A tryptophan on a loop of a DUF4326 domain-containing protein is the landmark of this site, which also takes in a pair of lysines and a loop bearing an arginine and a proline. That protein is our target, and the binder is an antibody Fv.

The target sequence: MPKVLNKKHDTIPLGEAVYIGRPTVYGNPFIIGQHGDRDEVIRKYAEYLIQNPDLMKQVRSELRGKDLVCWCAPEPCHGDVLLYYANFEEY

The starting design: VH: EVQLVQSGAEVKKPGSSVKVSCKASGYTFTDYEMHWVRQAPGQGLEWIGEIDPEEGVTNYNQKFKDRATLTVDKSTSTAYMELSSLRSEDTAVYYCARLLVPDTVTDDPIIWGQGTLVTVSS VL: DIQMTQSPSSVSASVGDRVTITCKASQGKISNPAWYQQKPGKSPKLLIYARNKRASGVPSRFSDSGSGTDFTLTISSLQPEDFATYFCQQFRTLPFTFGGGTKVEIK

This is the structural model for those sequences.
């Protein structure tokens, strides 16, 4: 199953896995401490995706079935939000 | 202010090696990967590789894997790119760059060094 | 490797013209590329990243568009300071390849 990898700690086969940090369109614009605690930032990212239908379509088409690469794993982050929307079908 | 300051121009003979330095300031050096890119005169840009300064983990463009070596000195916040077995086609400006960042900041996510001209001639 | 094919390789245009530069990825869907401006003897300067996010100090006449494999940088009204070479860069797969460049010359 697709998972979130940490670019600092994991051997990363970019090409098979997709980098989701800055400067990509998937980068999280919300900063822990400035925009809330970790849970609040993650909720804000989810709302941000929902409010951007074109980005959400890109998430589903590009990220489905791919491991994602960020800087935060195993801590929760925006990568968990992206995995959810990329890999789960709506009704 | 984030800055990447590179070592001066070098003239090298074929078959030798060159080591270019890149001193970082204005940010926490170990939090961000350092990338290396080159540009031959009048030509496009070519990604050489990346290094994680904290762990020393590297990834190389396959084209350079056997000749390029990326290292860091954490105590001086300095990254190094060494290219061995130099040929005339290695004549280029070599750049260090911070291309990937973990979180959104107010600054631009991509910062380039000023470049180092390496000339390989007999 | 993903090749980024940039077109045109050069363009001559007048001040005030709309200039369009394209980058096409050879395979796969990619994240939106970064776009750079480079003047002779200088390092590349970031213009746009992450779908229309302009870097600090970049004028609003610069924009990008596109998705999938096809991406476009537009200069809506060319200014004398805009003659330079422009590059795109993809961040989807290693190596992080660049387009071959587009030289913009002012008539």
């Amino acid at each position: 199953m697709p998972k979130v990898l940490n670019k600092k700690h994991d051997t990363i086969p970019l090409g098979e896995a997709v980098y989701i940090g800055r400067p990509t369109v998937y980068g999280n614009p919300f900063i822990i401490g400035q925009h809330g605690d970790r849970d609040e930032v993650i909720r804000k990212y989810a709302e941000y995706l929902i409010q951007n239908p074109d980005l959400m379509k890109q998430v589903r088409s590009e990220l489905r079935g791919k491991d994602l690469v960020c800087w935060c794993a195993p801590e929760p982050c925006h990568g968990d939000v992206l995995l959810y929307y990329a890999n789960f079908e709506e009704y | 202010e984030v800055q990447l300051v590179q070592s001066g121009a070098e003239v090298k003979k074929p078959g030798s090696s060159v080591k270019v330095s890149c001193k970082a300031s204005g940010y926490t050096f170990t939090d961000y990967e350092m990338h290396w890119v080159r540009q031959a005169p009048g030509q496009g840009l070519e990604w050489i590789g990346e290094i994680d300064p904290e762990e020393g983990v590297t990834n190389y463009n396959q084209k350079f894997k056997d000749r390029a070596t990326l290292t860091v000195d954490k105590s001086t916040s300095t990254a190094y790119m060494e290219l061995s077995s130099l040929r005339s086609e290695d004549t280029a400006v070599y750049y260090c760059a911070r291309l990937l960042v973990p979180d959104t900041v107010t600054d631009d996510p991509i910062i380039w060094g000023q470049g180092t001209l390496v000339t390989v001639s007999s | 490797d993903i090749q980024m094919t940039q077109s045109p390789s050069s363009v001559s245009a007048s001040v005030g013209d709309r200039v369009t530069i394209t980058c096409k990825a050879s395979q796969g869907k990619i994240s939106n590329p970064a776009w750079y401006q480079q003047k002779p003897g200088k390092s590349p300067k970031l213009l746009i990243y992450a779908r229309n996010k302009r870097a600090s100090g970049v004028p609003s006449r610069f924009s990008d568009s596109g998705s999938g494999t096809d991406f476009t940088l537009t200069i809506s009204s060319l200014q004398p300071e805009d003659f330079a070479t422009y590059f795109c860069q993809q961040f989807r797969t290693l190596p992080f390849t660049f387009g071959g460049g587009t030289k913009v010359e002012i008539k």

Every structure here is computed, and every change in binding reflects how a predictive model rates a variant's interface, so nothing is measured. Numbering runs sequentially along each chain, not by an antibody scheme. Binder residues are marked heavy or light, and the others belong to the target. Each variant is made from the current lead, which at first is the starting design.

## Heavy D107→A

What happens if heavy D107→A takes an acid out of CDR-H3? The variant ranks about level with the starting design. The aspartate only grazes target R22, and alanine makes no lasting contact, so there seems to be little to lose. The mutation is not kept.

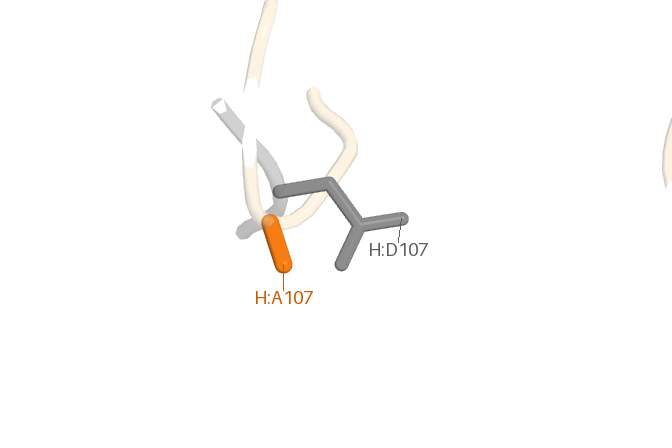
Heavy D107→A, with the old side chain gray and the new one orange; target residues, blue in close-ups, are too distant to be drawn here. Only one of the repeated predictions is pictured each time, with dashes for its possible hydrogen bonds; a bond that most other predictions lack is treated as absent in the text.

## Heavy I110→R

How does heavy I110→R fare, near the end of the same loop? Predicted affinity hardly moves. Arginine rests against target P23, which isoleucine only skims, but light K29 leaves target S61 and light N32 loses its hydrogen bond to Q58. The gain and losses may cancel, and the current lead stands.

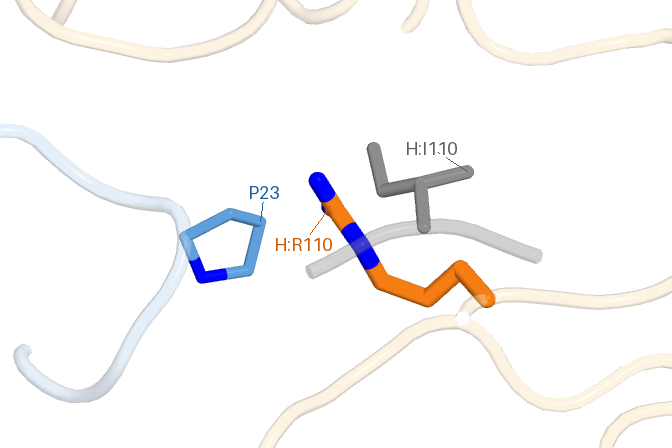
Heavy I110→R beside target P23.

## Heavy P102→Y

What does an aromatic ring in CDR-H3 do, by way of heavy P102→Y? This variant ranks lower, so proline stays. Both residues lie against target W71, and the contacts do not explain the difference. One possibility is that proline's restricted backbone helps set the shape of the loop.

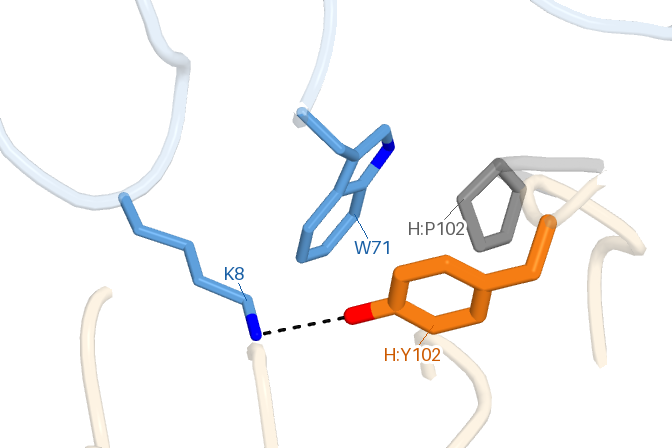
Heavy P102→Y with target K8 and W71.

## Heavy V105→K

And if heavy V105→K puts a positive charge in that loop? Predicted affinity rises, and this variant becomes the current lead. Valine brushes target R22 and I31, whereas the lysine hydrogen-bonds to R22 through its own backbone. Heavy D103 also settles against W71, and light R92 no longer sits close to the like charge of target K66. Since the new bond does not use the lysine side chain, the benefit may come from a shift in how the binder sits.

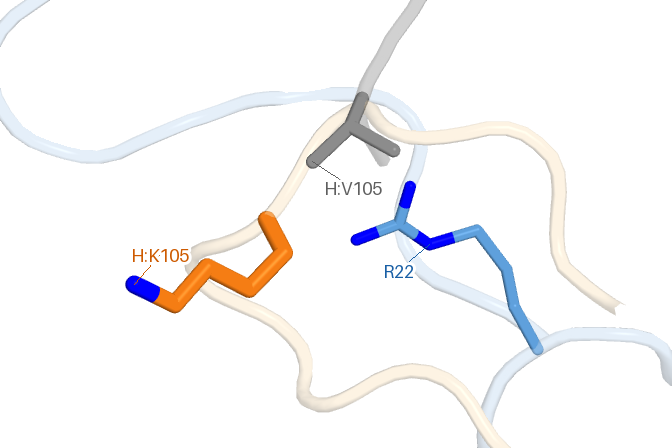
Heavy V105→K near target R22, with the old binder laid onto the new pose.

## Heavy L100→F

What comes of trading one hydrophobic CDR-H3 residue for another, in heavy L100→F? The result is a far poorer predicted binder, and leucine is retained. Leucine nestles among target K7, Y19 and W71. Phenylalanine keeps K7 and Y19 but meets P23 in place of W71, and heavy D103 loses the tryptophan too. The broad, rigid ring probably cannot fit where the branched side chain does without disturbing its neighbours.

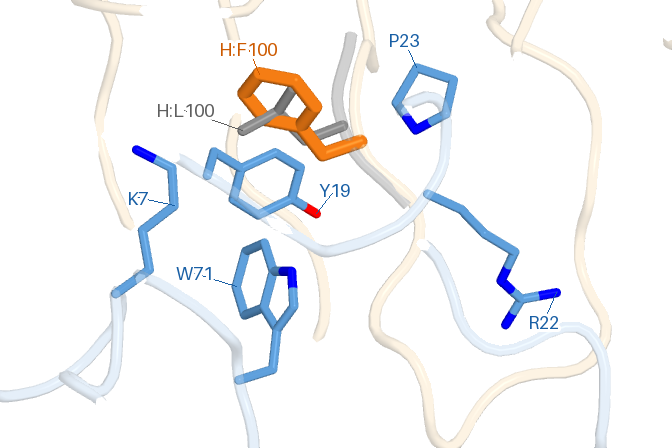
Heavy L100→F among target K7, Y19, R22, P23 and W71.

## Light F91→Y

How does adding a hydroxyl in CDR-L3, with light F91→Y, play out? It scores below the current lead and is dropped. Tyrosine preserves phenylalanine's contact with target P23, adds a hydrogen bond to that residue's backbone and reaches T24. However, light R92 loses its salt bridge with E62 and nears K66 again, while light F96 parts from Y19. The local gains appear to cost more elsewhere.

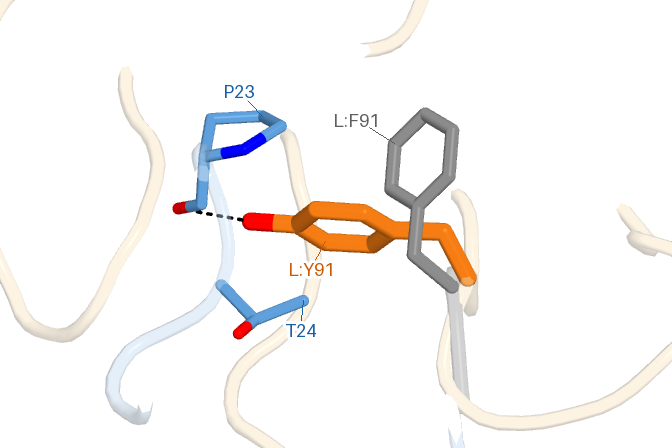
Light F91→Y next to target P23 and T24.

## Heavy D31→E

What if heavy D31→E lengthens an acid in CDR-H1? The ranking is essentially unchanged, and the current lead remains. Aspartate makes only glancing contact with target K8, and glutamate finds no steady partner despite its longer reach.

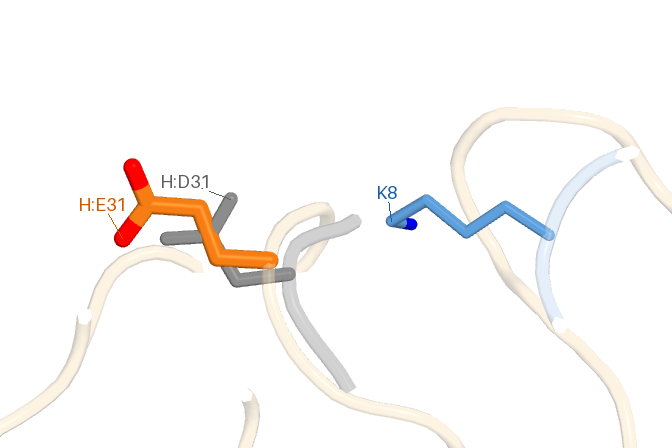
Heavy D31→E with target K8.

## Light F91→N

Where does light F91→N, with its small polar amide, leave the design? Predicted affinity falls sharply, so phenylalanine stays. The ring lies against target P23, while asparagine only skims Y19, P23 and T24. Light F96 also loses Y19, and light K29 loses E62. Aromatic rings pair well with proline, and together with the tyrosine result this suggests a preference for a ring with no polar group.

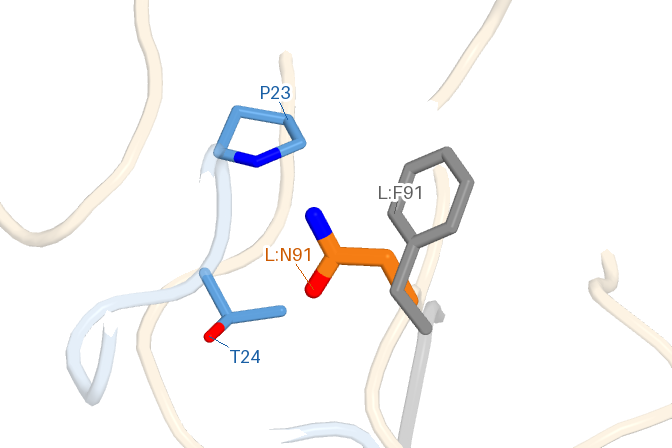
Light F91→N beside target P23 and T24.

## Heavy P102→L

What about an aliphatic replacement for the CDR-H3 proline, heavy P102→L? It ranks lower and is set aside. In the current lead, proline touches target W71 and its backbone hydrogen-bonds to R22. Leucine keeps only a faint contact with R22, and heavy E33 and heavy L100 no longer press against K7. Tyrosine retains W71 and still ranks lower, so loop shape is the more plausible common explanation.

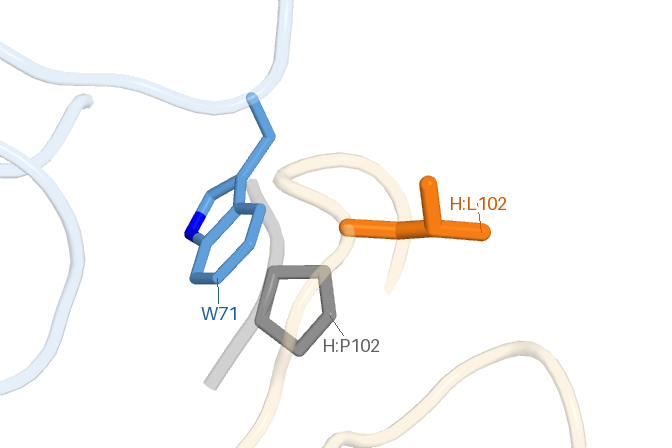
Heavy P102→L with target W71.

## Heavy E50→P

How does the design respond to heavy E50→P, at the start of CDR-H2? It becomes a poorer predicted binder, and glutamate is kept. The acid forms a salt bridge with target K7, whereas proline has no stable contact. Losing that charge pair is the likely cost, although proline may also strain the backbone.

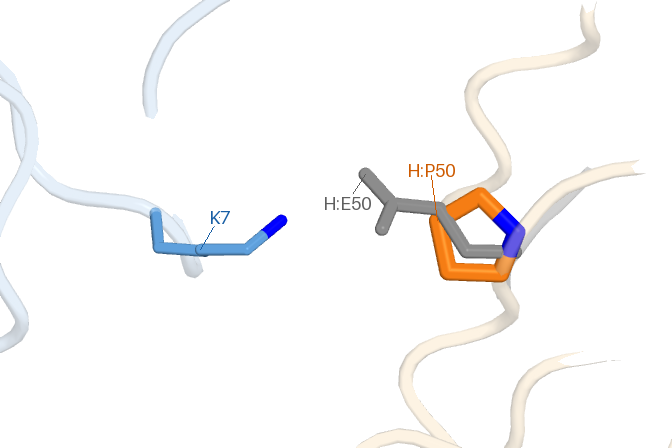
Heavy E50→P near target K7.

## Light T93→H

What does histidine bring to CDR-L3 in light T93→H? The variant scores about even with the current lead and is not adopted. Threonine touches target G15 and V18. Histidine gives up V18 but stays on G15 and hydrogen-bonds to its backbone, while light L94 loses its own backbone bond to G15. Other contacts come and go as well, in what looks like an even trade.

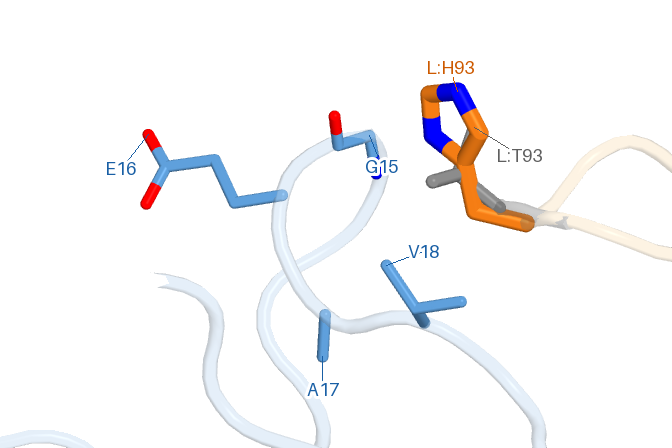
Light T93→H alongside target G15, E16, A17 and V18.

## Light Y49→V

What follows when light Y49→V shrinks a framework residue? Predicted affinity holds about steady, and the current lead is unchanged. Valine meets target P23 as tyrosine does, so this contact with the proline apparently does not require a ring.

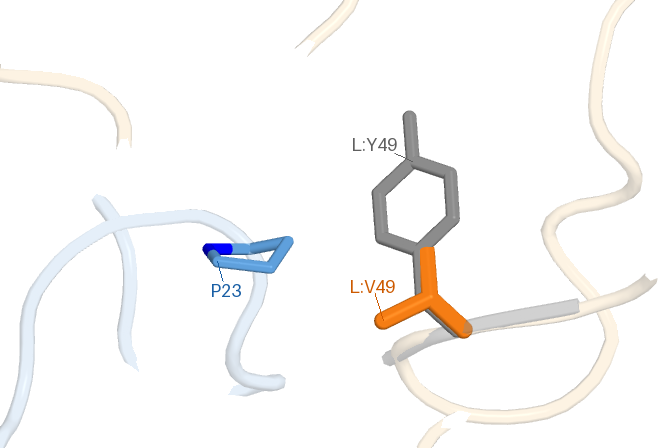
Light Y49→V beside target P23.

## Light S31→Y

What if a small CDR-L1 residue grows, as in light S31→Y? The variant ranks lower, and serine stays. Serine lightly brushes target T24, Y26, Q58 and E62. Tyrosine lies along T24, V25 and Y26 and hydrogen-bonds to the backbone of Y19. Across the interface, though, heavy P102 loses its bond to R22, and heavy D103 exchanges its contact with W71 for a bond to H78. The added bulk may shift the binder at the expense of CDR-H3.

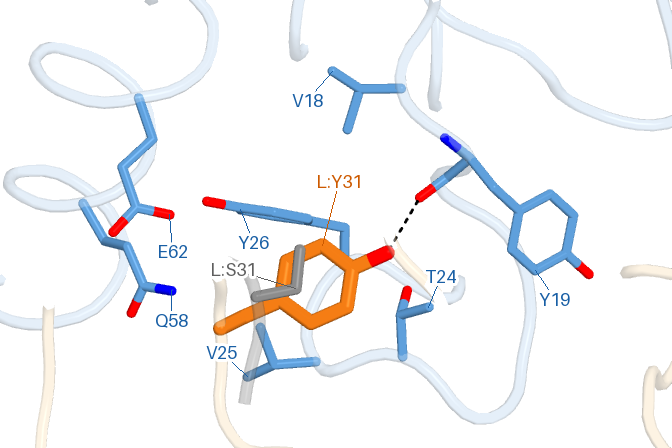
Light S31→Y among target V18, Y19, T24, V25, Y26, Q58 and E62.

## Heavy E55→Y

How does swapping an acid for a ring in CDR-H2, heavy E55→Y, turn out? It gives a better predicted binder, which takes over as the current lead and still carries heavy V105→K. Glutamate touches only target H9, while tyrosine lies against both K8 and H9. The ring probably offers a broader surface to the histidine and to the hydrocarbon stem of the lysine.

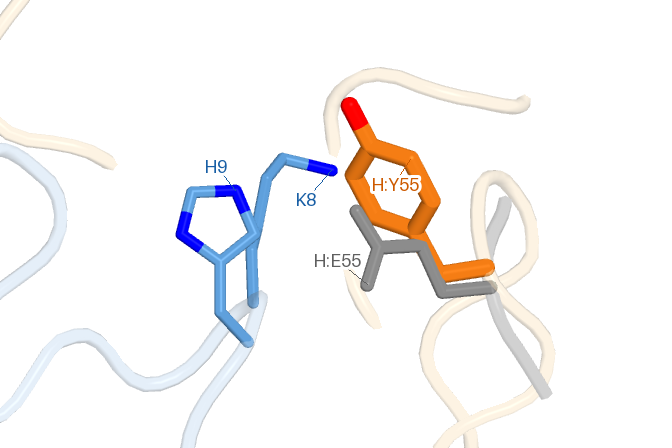
Heavy E55→Y with target K8 and H9.

## Heavy V101→K

What does lysine do in place of another CDR-H3 valine, in heavy V101→K? This variant scores far below the current lead and is discarded. Valine rests against target R22, and their backbones share a hydrogen bond. Lysine holds no steady contact, and target K8 loses its hydrogen bond with heavy T30 and its salt bridge with heavy E54. A positive charge so near the arginine plausibly unseats the loop.

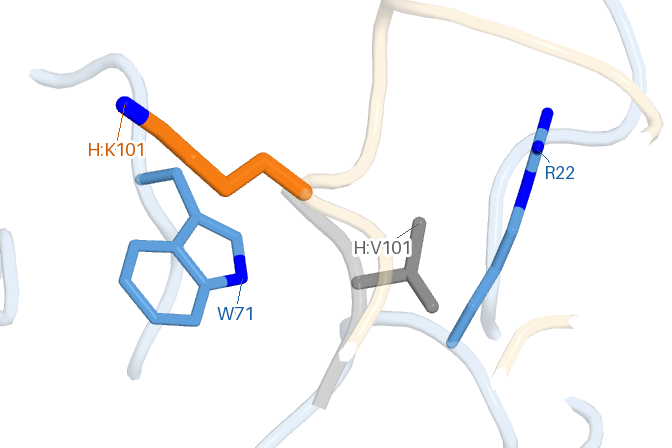
Heavy V101→K near target R22 and W71.

## Light R92→H

What is the effect of light R92→H in CDR-L3? Predicted affinity rises, and the mutation joins the current lead. Histidine keeps arginine's contact with target V18 and its backbone pairing with Y19. It gives up the salt bridge and hydrogen bond to E62, but also removes the positive charge near K66, an encounter that recurs in many of these models. Light S31 now settles against Y26. Relief of repulsion by a mostly neutral side chain may outweigh the lost bonds.

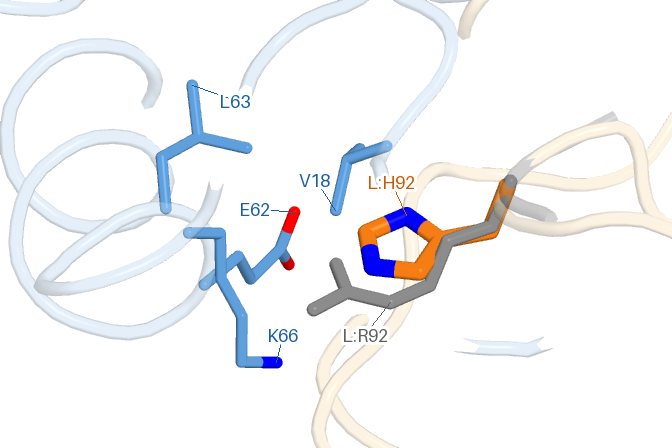
Light R92→H with target V18, E62, L63 and K66.

## What the target asks of a binder

The best design combines heavy E55→Y/V105→K with light R92→H. It ranks far higher than the starting design, and its interface is predicted with confidence.

Its sequence: VH: EVQLVQSGAEVKKPGSSVKVSCKASGYTFTDYEMHWVRQAPGQGLEWIGEIDPEYGVTNYNQKFKDRATLTVDKSTSTAYMELSSLRSEDTAVYYCARLLVPDTKTDDPIIWGQGTLVTVSS VL: DIQMTQSPSSVSASVGDRVTITCKASQGKISNPAWYQQKPGKSPKLLIYARNKRASGVPSRFSDSGSGTDFTLTISSLQPEDFATYFCQQFHTLPFTFGGGTKVEIK

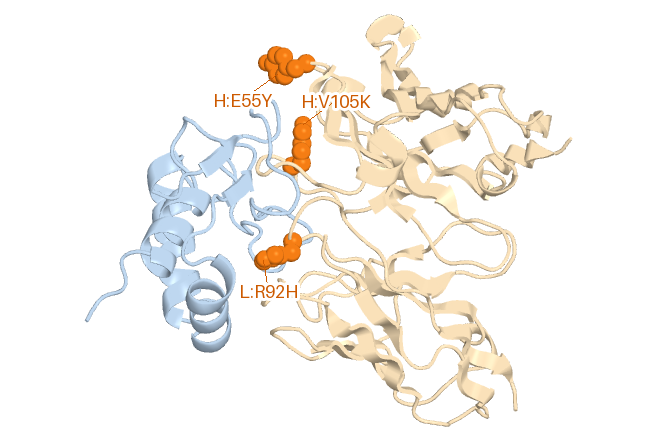
The whole final complex, with the target pale blue, the binder pale orange and the side chains that differ from the start as orange spheres.

Around target K7, K8 and H9, the predictions favor acids with an aromatic neighbour. Heavy E33 and heavy E50 pair with K7, heavy D52 and heavy E54 pair with K8, and heavy Y55 covers K8 and H9. Of those acids, only heavy E50 is tested by mutation.

Around W71 and R22, they favor leucine at heavy 100, valine at heavy 101, proline at heavy 102 and lysine at heavy 105, in a loop that holds R22 largely through its backbone. On the light chain, they favor phenylalanine at 91 against target P23, and histidine over arginine at 92 near target K66. Heavy 31, 107 and 110 and light 49 and 93 tolerate the replacements tried.

The predictions disfavor a bulky ring at heavy 100 or light 31, lysine at heavy 101, a polar group at light 91, and replacing heavy P102 or heavy E50. A new contact is best weighed against what it displaces across the rest of the interface.